# Designing a minibinder against a DUF1987 domain

The target is a DUF1987 domain-containing protein from Bacteroidota.

Target sequence: MNALIIEPSDFSPKVVLDPTKNVFELSGESRPENTSKFYVPILQWLEQYQSVLYWEKDKFGQGAQRTFEFKFDYFNSTSAKFIMDVLMQLDKMAQEGYNINAKWHYDKRDEDMKESGEEFSKLLKKLPIEFVEI

Starting binder: QVVAILINRRTNVFVIVYVDDDGDVHLLRFRDPRGFDDFDDAFVVDFDFDDDEEYAYDYYRRHVAPQ

Predicted starting complex, target first:
């Protein structure tokens, strides 16, 4: 499966979703002018990856742990909706028994970012989420 | 599914109204330290009410729940 790599801009985060390297990261600032245009491809990539994991589990069991790292400096309200959809998709994959977890990074001085991650975690049924102070 | 984003320009709070597959309503409350630009988005509804959760549930009952 091909990696999804998106370069950061002043208003959109860096995205690296690379199963071959086992790197999964969203980082930076998220306030895109067209939020759905930015995030829908990411959600579509994750749906395809779920299908790939189904096939690999049938052949190789659970496989290596896949850690999704969320390193946002800032996100606006419309981005929050799509970030929630990303986390919910990962939670769906975790509910299917795949070895997936998330790390939510926050600056020690950014109480709002920490609280945002905690708020998202209330929706998660199976996805382990670790809060990483930086 | 997200059915609304409620924003409070006085407090910089926004609330995501999410309805799960079982029909249960979840409210996710966030603070945007930069405030809100004018959005003309069908999901975004301004409110100016001190109890964000009470307003969000009331919004759900009036505009989203089955009649």

All structures here, and every gain, loss or tie in binding, are computed estimates rather than measurements.

## The third strand and the central sheet

Asn12Arg + Arg29Lys leaves predicted binding about the same. Binder position 12 has no steady target contact with either side chain. Position 29, on the third strand, hydrogen-bonds to target Glu119 through its backbone, which lysine supplies just as arginine does. The starting design remains the parent, the best design so far, on which the next mutant is built.

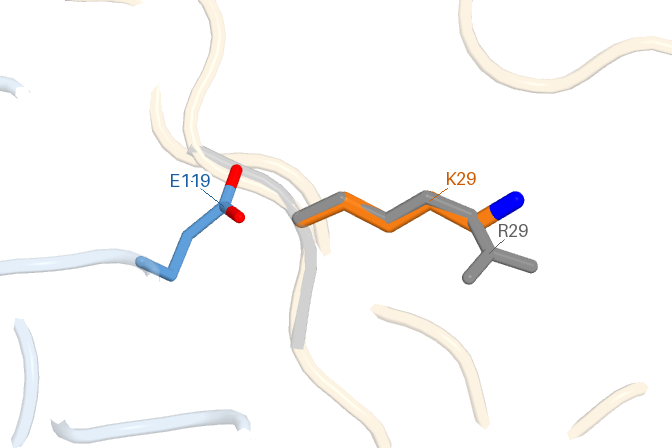
Arg29Lys beside target Glu119, with the old side chain gray, the new one orange and the target blue. Here and below, any dashes link polar atoms that lie close in one sampled model; only those that persist from model to model count as bonds in the text.

Ile16Leu + Tyr57Arg also makes little predicted difference and is not kept. On the second strand, Leu16 retains the contact with target Ala80 and adds target Lys81, while binder Tyr18 loses target Met84. Position 57, in the binder's helix, stays off the interface.

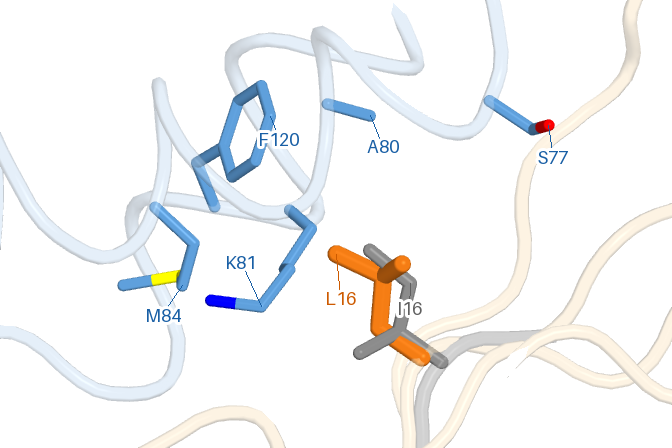
Ile16Leu with target Ala80, Lys81 and Met84.

Phe30Leu + Asp32Ile is a far poorer predicted binder. Leu30 still meets target Ser116, Glu119 and Phe120. Ile32 lies against target Tyr74 and Asn76, but its hydrocarbon side chain cannot make aspartate's hydrogen bond to Tyr74. The salt bridges from binder Arg31 to target Asp112 and binder Arg34 to target Glu29 also disappear, suggesting that this polar stretch is disturbed.

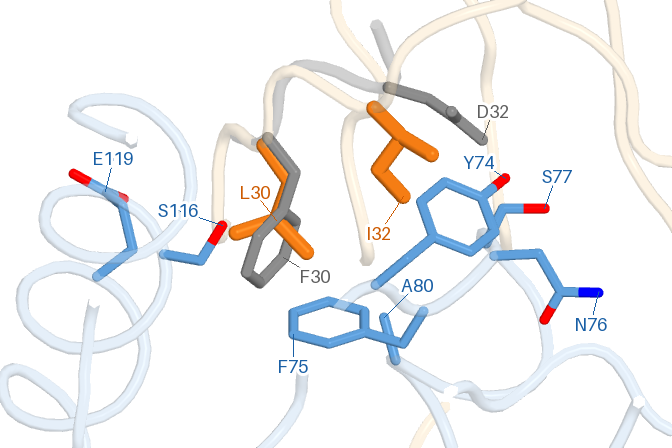
Phe30Leu + Asp32Ile with target Tyr74, Asn76, Ser116 and Glu119.

## The loops and the rim

Arg29Lys + Phe43Leu + Phe49Glu + Arg61Glu is a better predicted binder and becomes the parent. Lys29 preserves the backbone bond to target Glu119. In the loop, Leu43 reaches target Lys81, where phenylalanine had no steady contact, and binder Phe14 gains target Asn76. Neither new glutamate engages the target. Leucine against lysine's hydrocarbon stem is a plausible benefit, but no swap can be credited alone.

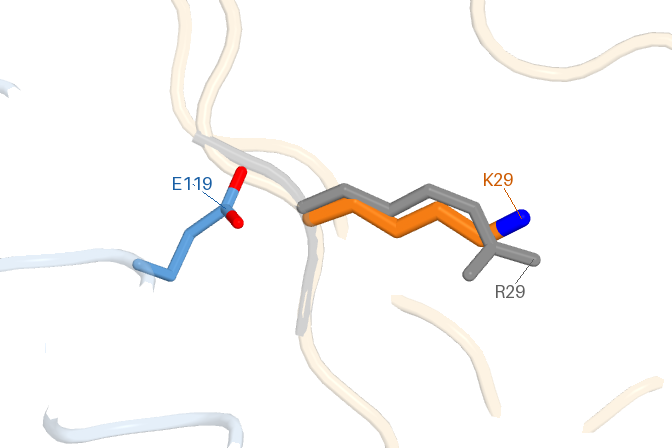
Arg29Lys next to target Glu119.

Phe39Thr + Ala42Pro yields a better predicted binder than that parent and replaces it. Neither loop position has a steady target contact before or after, and binder Phe14 loses target Asn76, so the contacts do not explain the gain. Proline restricts backbone motion and may steady the loop.

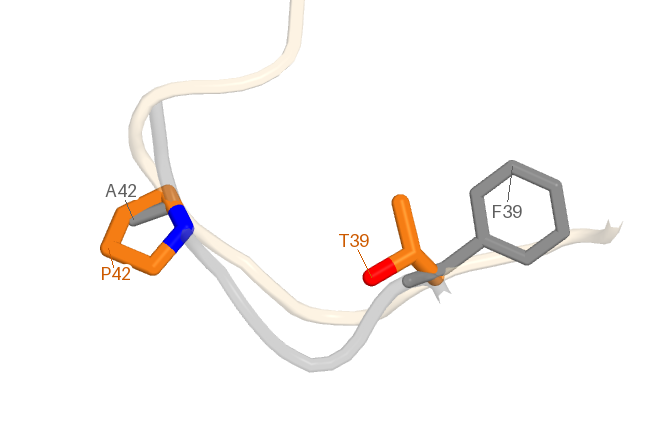
Phe39Thr + Ala42Pro, with no target residue near enough to be drawn.

Ile5Val + Phe30Met + Arg31Gln + Phe36Asn is a much poorer predicted binder, so the parent stays. On the first strand, the shorter Val5 holds target Lys81 but trades target Thr78 for Ser77. Met30 keeps phenylalanine's partners. Uncharged Gln31 touches target Asp112 without a salt bridge, and Asn36 gives up the loop's contact with target Ser77. Binder Pro33 gains target Tyr74, apparently too little to compensate.

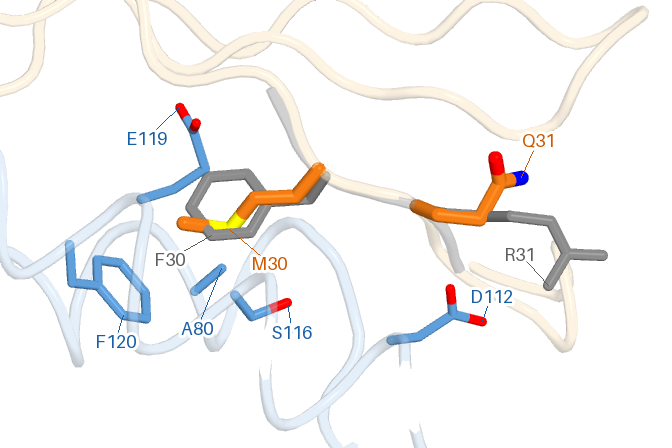
Phe30Met + Arg31Gln with target Asp112, Ser116, Glu119 and Phe120.

Ile7Leu + His26Ser makes a poorer predicted binder and is dropped. Position 7 only grazes target Ser77 with either residue. The His26 ring rests against target Leu123, which the small serine hardly reaches, while binder Pro33 again gains target Tyr74. The lost cover on Leu123 is the visible cost, though the swap at position 7 could matter through the binder's own fold.

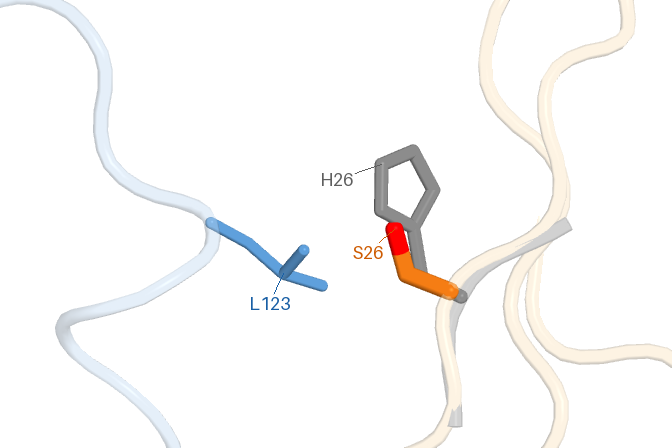
His26Ser beside target Leu123.

## Around target Tyr74 and Ser77

Phe14His + Asp32Met + Gly35Ser + Asp41Glu is a far poorer predicted binder and is discarded. His14, on the second strand, hydrogen-bonds to target Ser77 but loses phenylalanine's contact with target Ala80. Met32 abandons target Tyr74 for Phe75, Asn76 and Ser77. Position 35 still only brushes target Tyr74, and position 41 still meets target Thr78. Binder Asp38 adds hydrogen bonds to target Asn76 and Thr78, while binder Leu28 loses target Glu119 and binder Arg31 loses its salt bridge. New hydrogen bonds do not guarantee a gain.

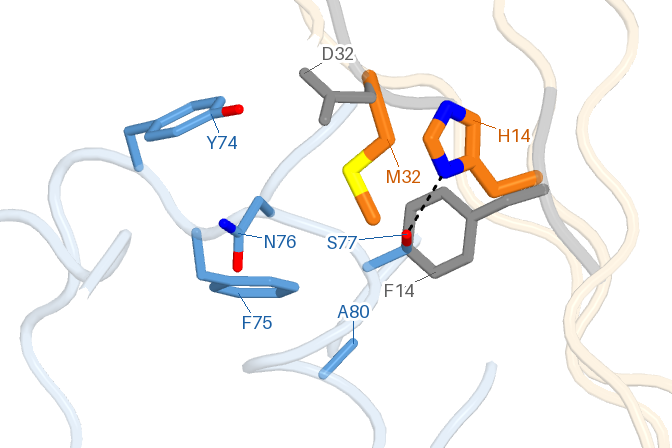
Asp32Met + Phe14His with target Tyr74, Phe75, Asn76, Ser77 and Ala80.

With Ile5Ser + Asp32Asn, the result is a poorer predicted binder, also set aside. Ser5 replaces nonpolar contact with target Thr78 and Lys81 by a hydrogen bond to Lys81. Asn32 stays against target Tyr74 but loses the hydrogen bond, and binder Phe30 gains target Phe75. Asparagine is nearly aspartate's shape, so that bond may depend on the carboxylate being a stronger acceptor.

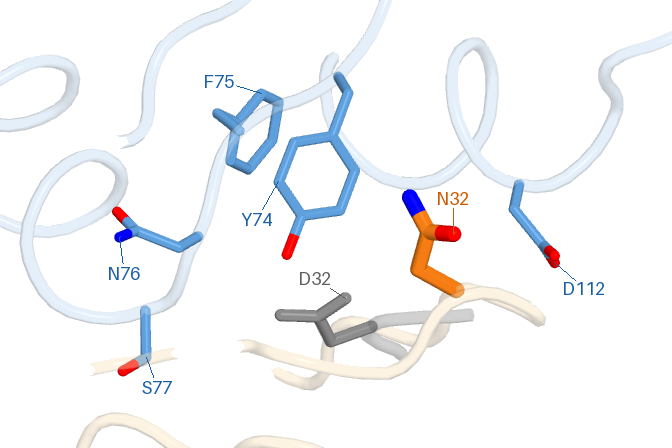
Asp32Asn with target Tyr74 and neighbors Phe75, Asn76 and Ser77.

## The sheet against the target helices

Ile16Leu + His26Ser is neither a better nor a poorer predicted binder, and the parent stands. Leu16 keeps target Ala80, and Ser26 again scarcely reaches target Leu123. Binder Ile5 gains target Ser77, while binder Tyr18 loses target Met84. Since His26Ser is tolerated here, the earlier decline cannot simply be blamed on losing histidine.

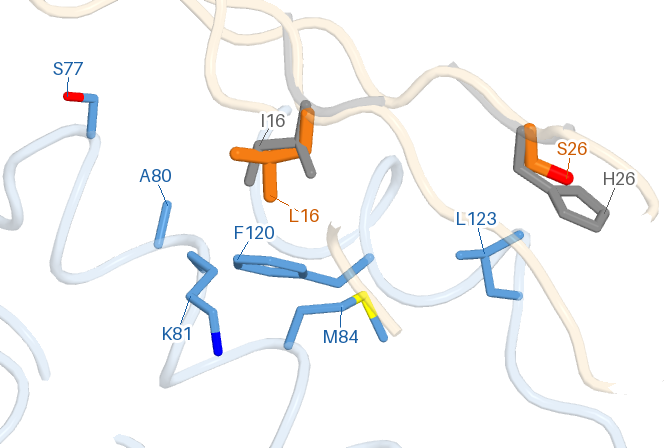
Ile16Leu + His26Ser with target Ala80, Met84 and Leu123.

Val2Ile + Phe14Val gives a much poorer predicted binder and goes no further. Ile2, on the first strand, keeps valine's contacts with target Lys81 and Met84. Val14 touches target Ser77 but no longer Ala80, and binder Leu28 loses target Glu119 and Phe120. Alanine's tiny side chain leaves room for a large partner, so removing the ring may unsettle the sheet.

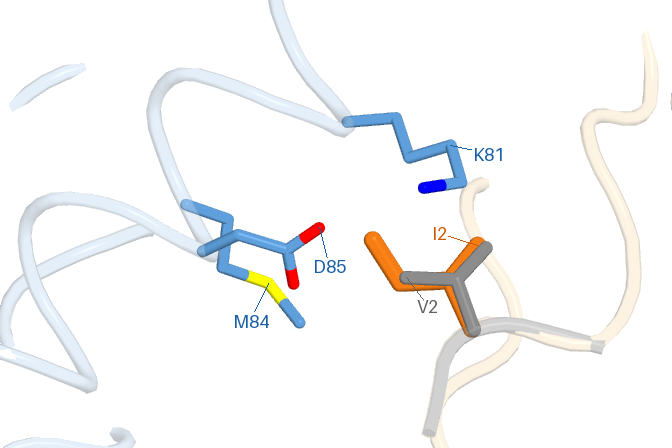
Val2Ile with target Lys81, Met84 and Asp85.

Ile5Pro + Leu28Lys + Arg31Tyr + Leu43Phe is a far poorer predicted binder and is rejected. The complex is too uncertain for new contacts to be read. In the parent, Ile5 and Leu43 meet target Lys81, Arg31 pairs with target Asp112, and Leu28 sits among target Met84, Glu119, Phe120 and Leu123. Proline can break a strand, and lysine brings charge into a largely nonpolar patch, so either might contribute.

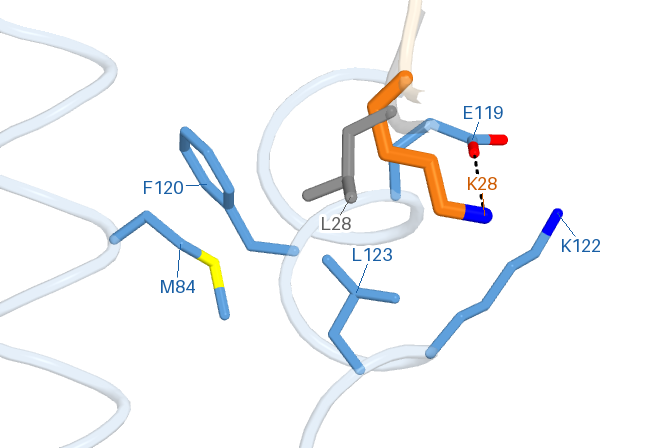
Leu28Lys with target Met84, Glu119, Phe120 and Leu123.

Predicted binding holds level with Leu28Tyr + Arg34Val, which is not adopted. Tyr28 keeps most of leucine's partners, exchanging target Phe120 for Lys122. Binder Val2, Tyr18 and His26 lose contacts nearby, while binder Phe14, Ile16 and Phe30 gain others. Val34 stays on target Tyr74, shedding both the salt bridge to target Glu29 and a like-charge approach to the target's Arg31. Those electrostatic changes may offset each other.

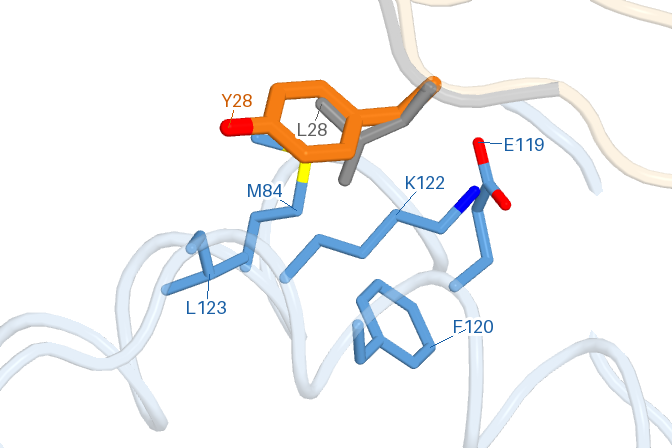
Leu28Tyr with target Met84, Glu119, Phe120, Lys122 and Leu123.

Tyr18Ile + Leu27Phe + Arg31Tyr + Leu43Met is a comparable predicted binder, leaving the parent in place. Ile18 keeps target Met84 and Leu123 and adds Met88, a hydrophobic group that suits an aliphatic side chain. Position 27 remains marginal to target Glu119, and Met43 retains target Lys81. Binder Ile5 and Leu28 gain contacts, while binder Asp41 loses target Thr78. Tyr31 all but leaves target Asp112, so that salt bridge appears dispensable in this combination.

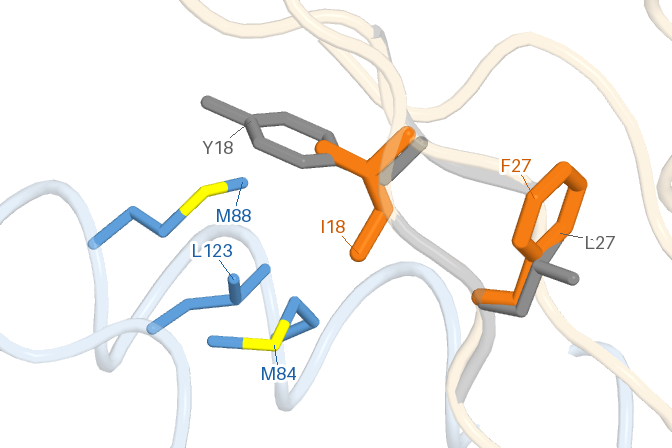
Tyr18Ile + Leu27Phe with target Met84, Met88 and Leu123.

## The first strand and the loop after the third

Val2Leu + Phe14Leu + Arg34Ser + Phe36Leu is a far poorer predicted binder and is not carried forward. Leu2 loses target Met84, Leu14 loses target Ala80, Ser34 loses the bridge to target Glu29, and Leu36 loses target Ser77. Binder Leu28, Arg31 and Asp41 also shed contacts. Gains elsewhere, including a salt bridge from binder Asp22 to target Lys125, do not rescue it. Once again, a large decline accompanies the loss of the Phe14 ring.

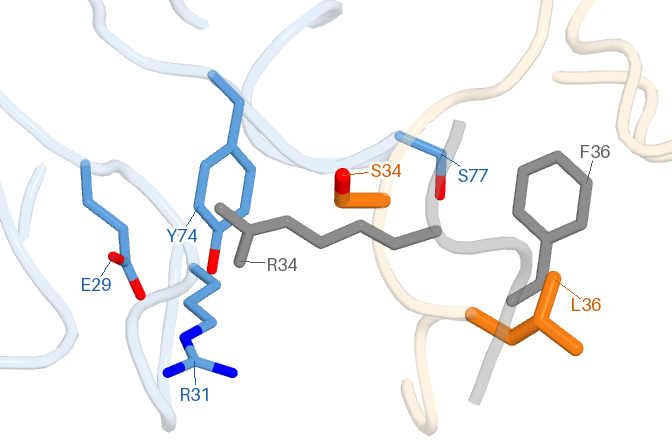
Arg34Ser + Phe36Leu with target Glu29, Arg31, Tyr74 and Ser77.

Leu27Lys + Arg34Asn, a poorer predicted binder, is likewise dropped. Lys27, like leucine, only skims target Glu119 and forms no salt bridge. Asn34 keeps target Tyr74 but loses arginine's charge interactions. Valine lost them too without a net penalty, so the missing bridge is an incomplete explanation. Asparagine may suit the tyrosine ring less well, or Lys27 may strain the binder's sheet.

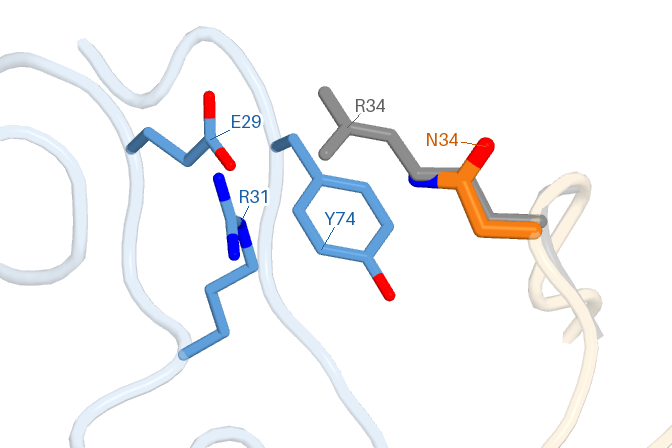
Arg34Asn with target Glu29, Arg31 and Tyr74.

Ile5Thr + Phe36Tyr produces a poorer predicted binder and is not kept. Tyr36 preserves the contact with target Ser77, but the smaller, more polar Thr5 loses target Thr78 and hardly touches Lys81. Binder Asp41 trades target Thr78 for a salt bridge to Lys81, and binder Glu53 approaches the like-charged target Glu119. Reduced nonpolar contact at position 5 is a likely contributor.

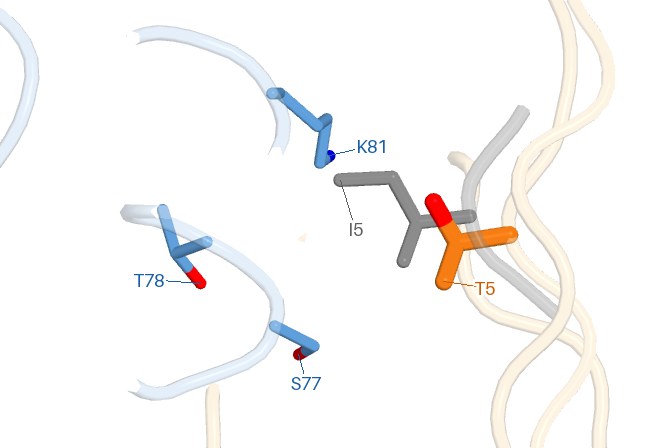
Ile5Thr with target Ser77, Thr78 and Lys81.

## What this target wants

The best design carries Arg29Lys + Phe39Thr + Ala42Pro + Phe43Leu + Phe49Glu + Arg61Glu. It is a far better predicted binder than the start, with a confidently modelled interface.

Final binder: QVVAILINRRTNVFVIVYVDDDGDVHLLKFRDPRGFDDTDDPLVVDFDEDDDEEYAYDYYERHVAPQ

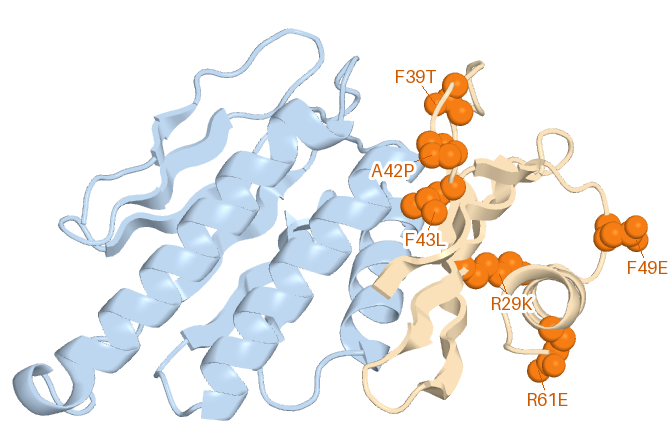
The final complex, with the target pale blue, the binder pale orange and side chains that differ from the start as orange spheres.

The predictions favor a largely hydrophobic sheet laid against the target's helices, although every swap was tested alongside others. The most consistent preferences are binder Phe14 over target Ser77 and Ala80, Ile5 against target Thr78 and Lys81, and Asp32 hydrogen-bonded to target Tyr74. Every mutant that replaces one of these is a poorer predicted binder.

Around them, the models favor binder Val2 by target Lys81 and Met84, leucine or tyrosine at 28 by target Met84 and Leu123, Phe30 against target Phe120, and Phe36 on target Ser77. Binder positions 16, 18 and 43 accept other hydrophobic residues, and position 29 takes lysine or arginine. The salt bridges from binder Arg31 and Arg34 seem more negotiable. The improved designs leave the core side chains intact and mostly change the loops.

The predictions argue against smaller or polar residues at binder positions 5 and 14, against removing the carboxylate at 32, and, more tentatively, against proline in the first strand or charge at 28.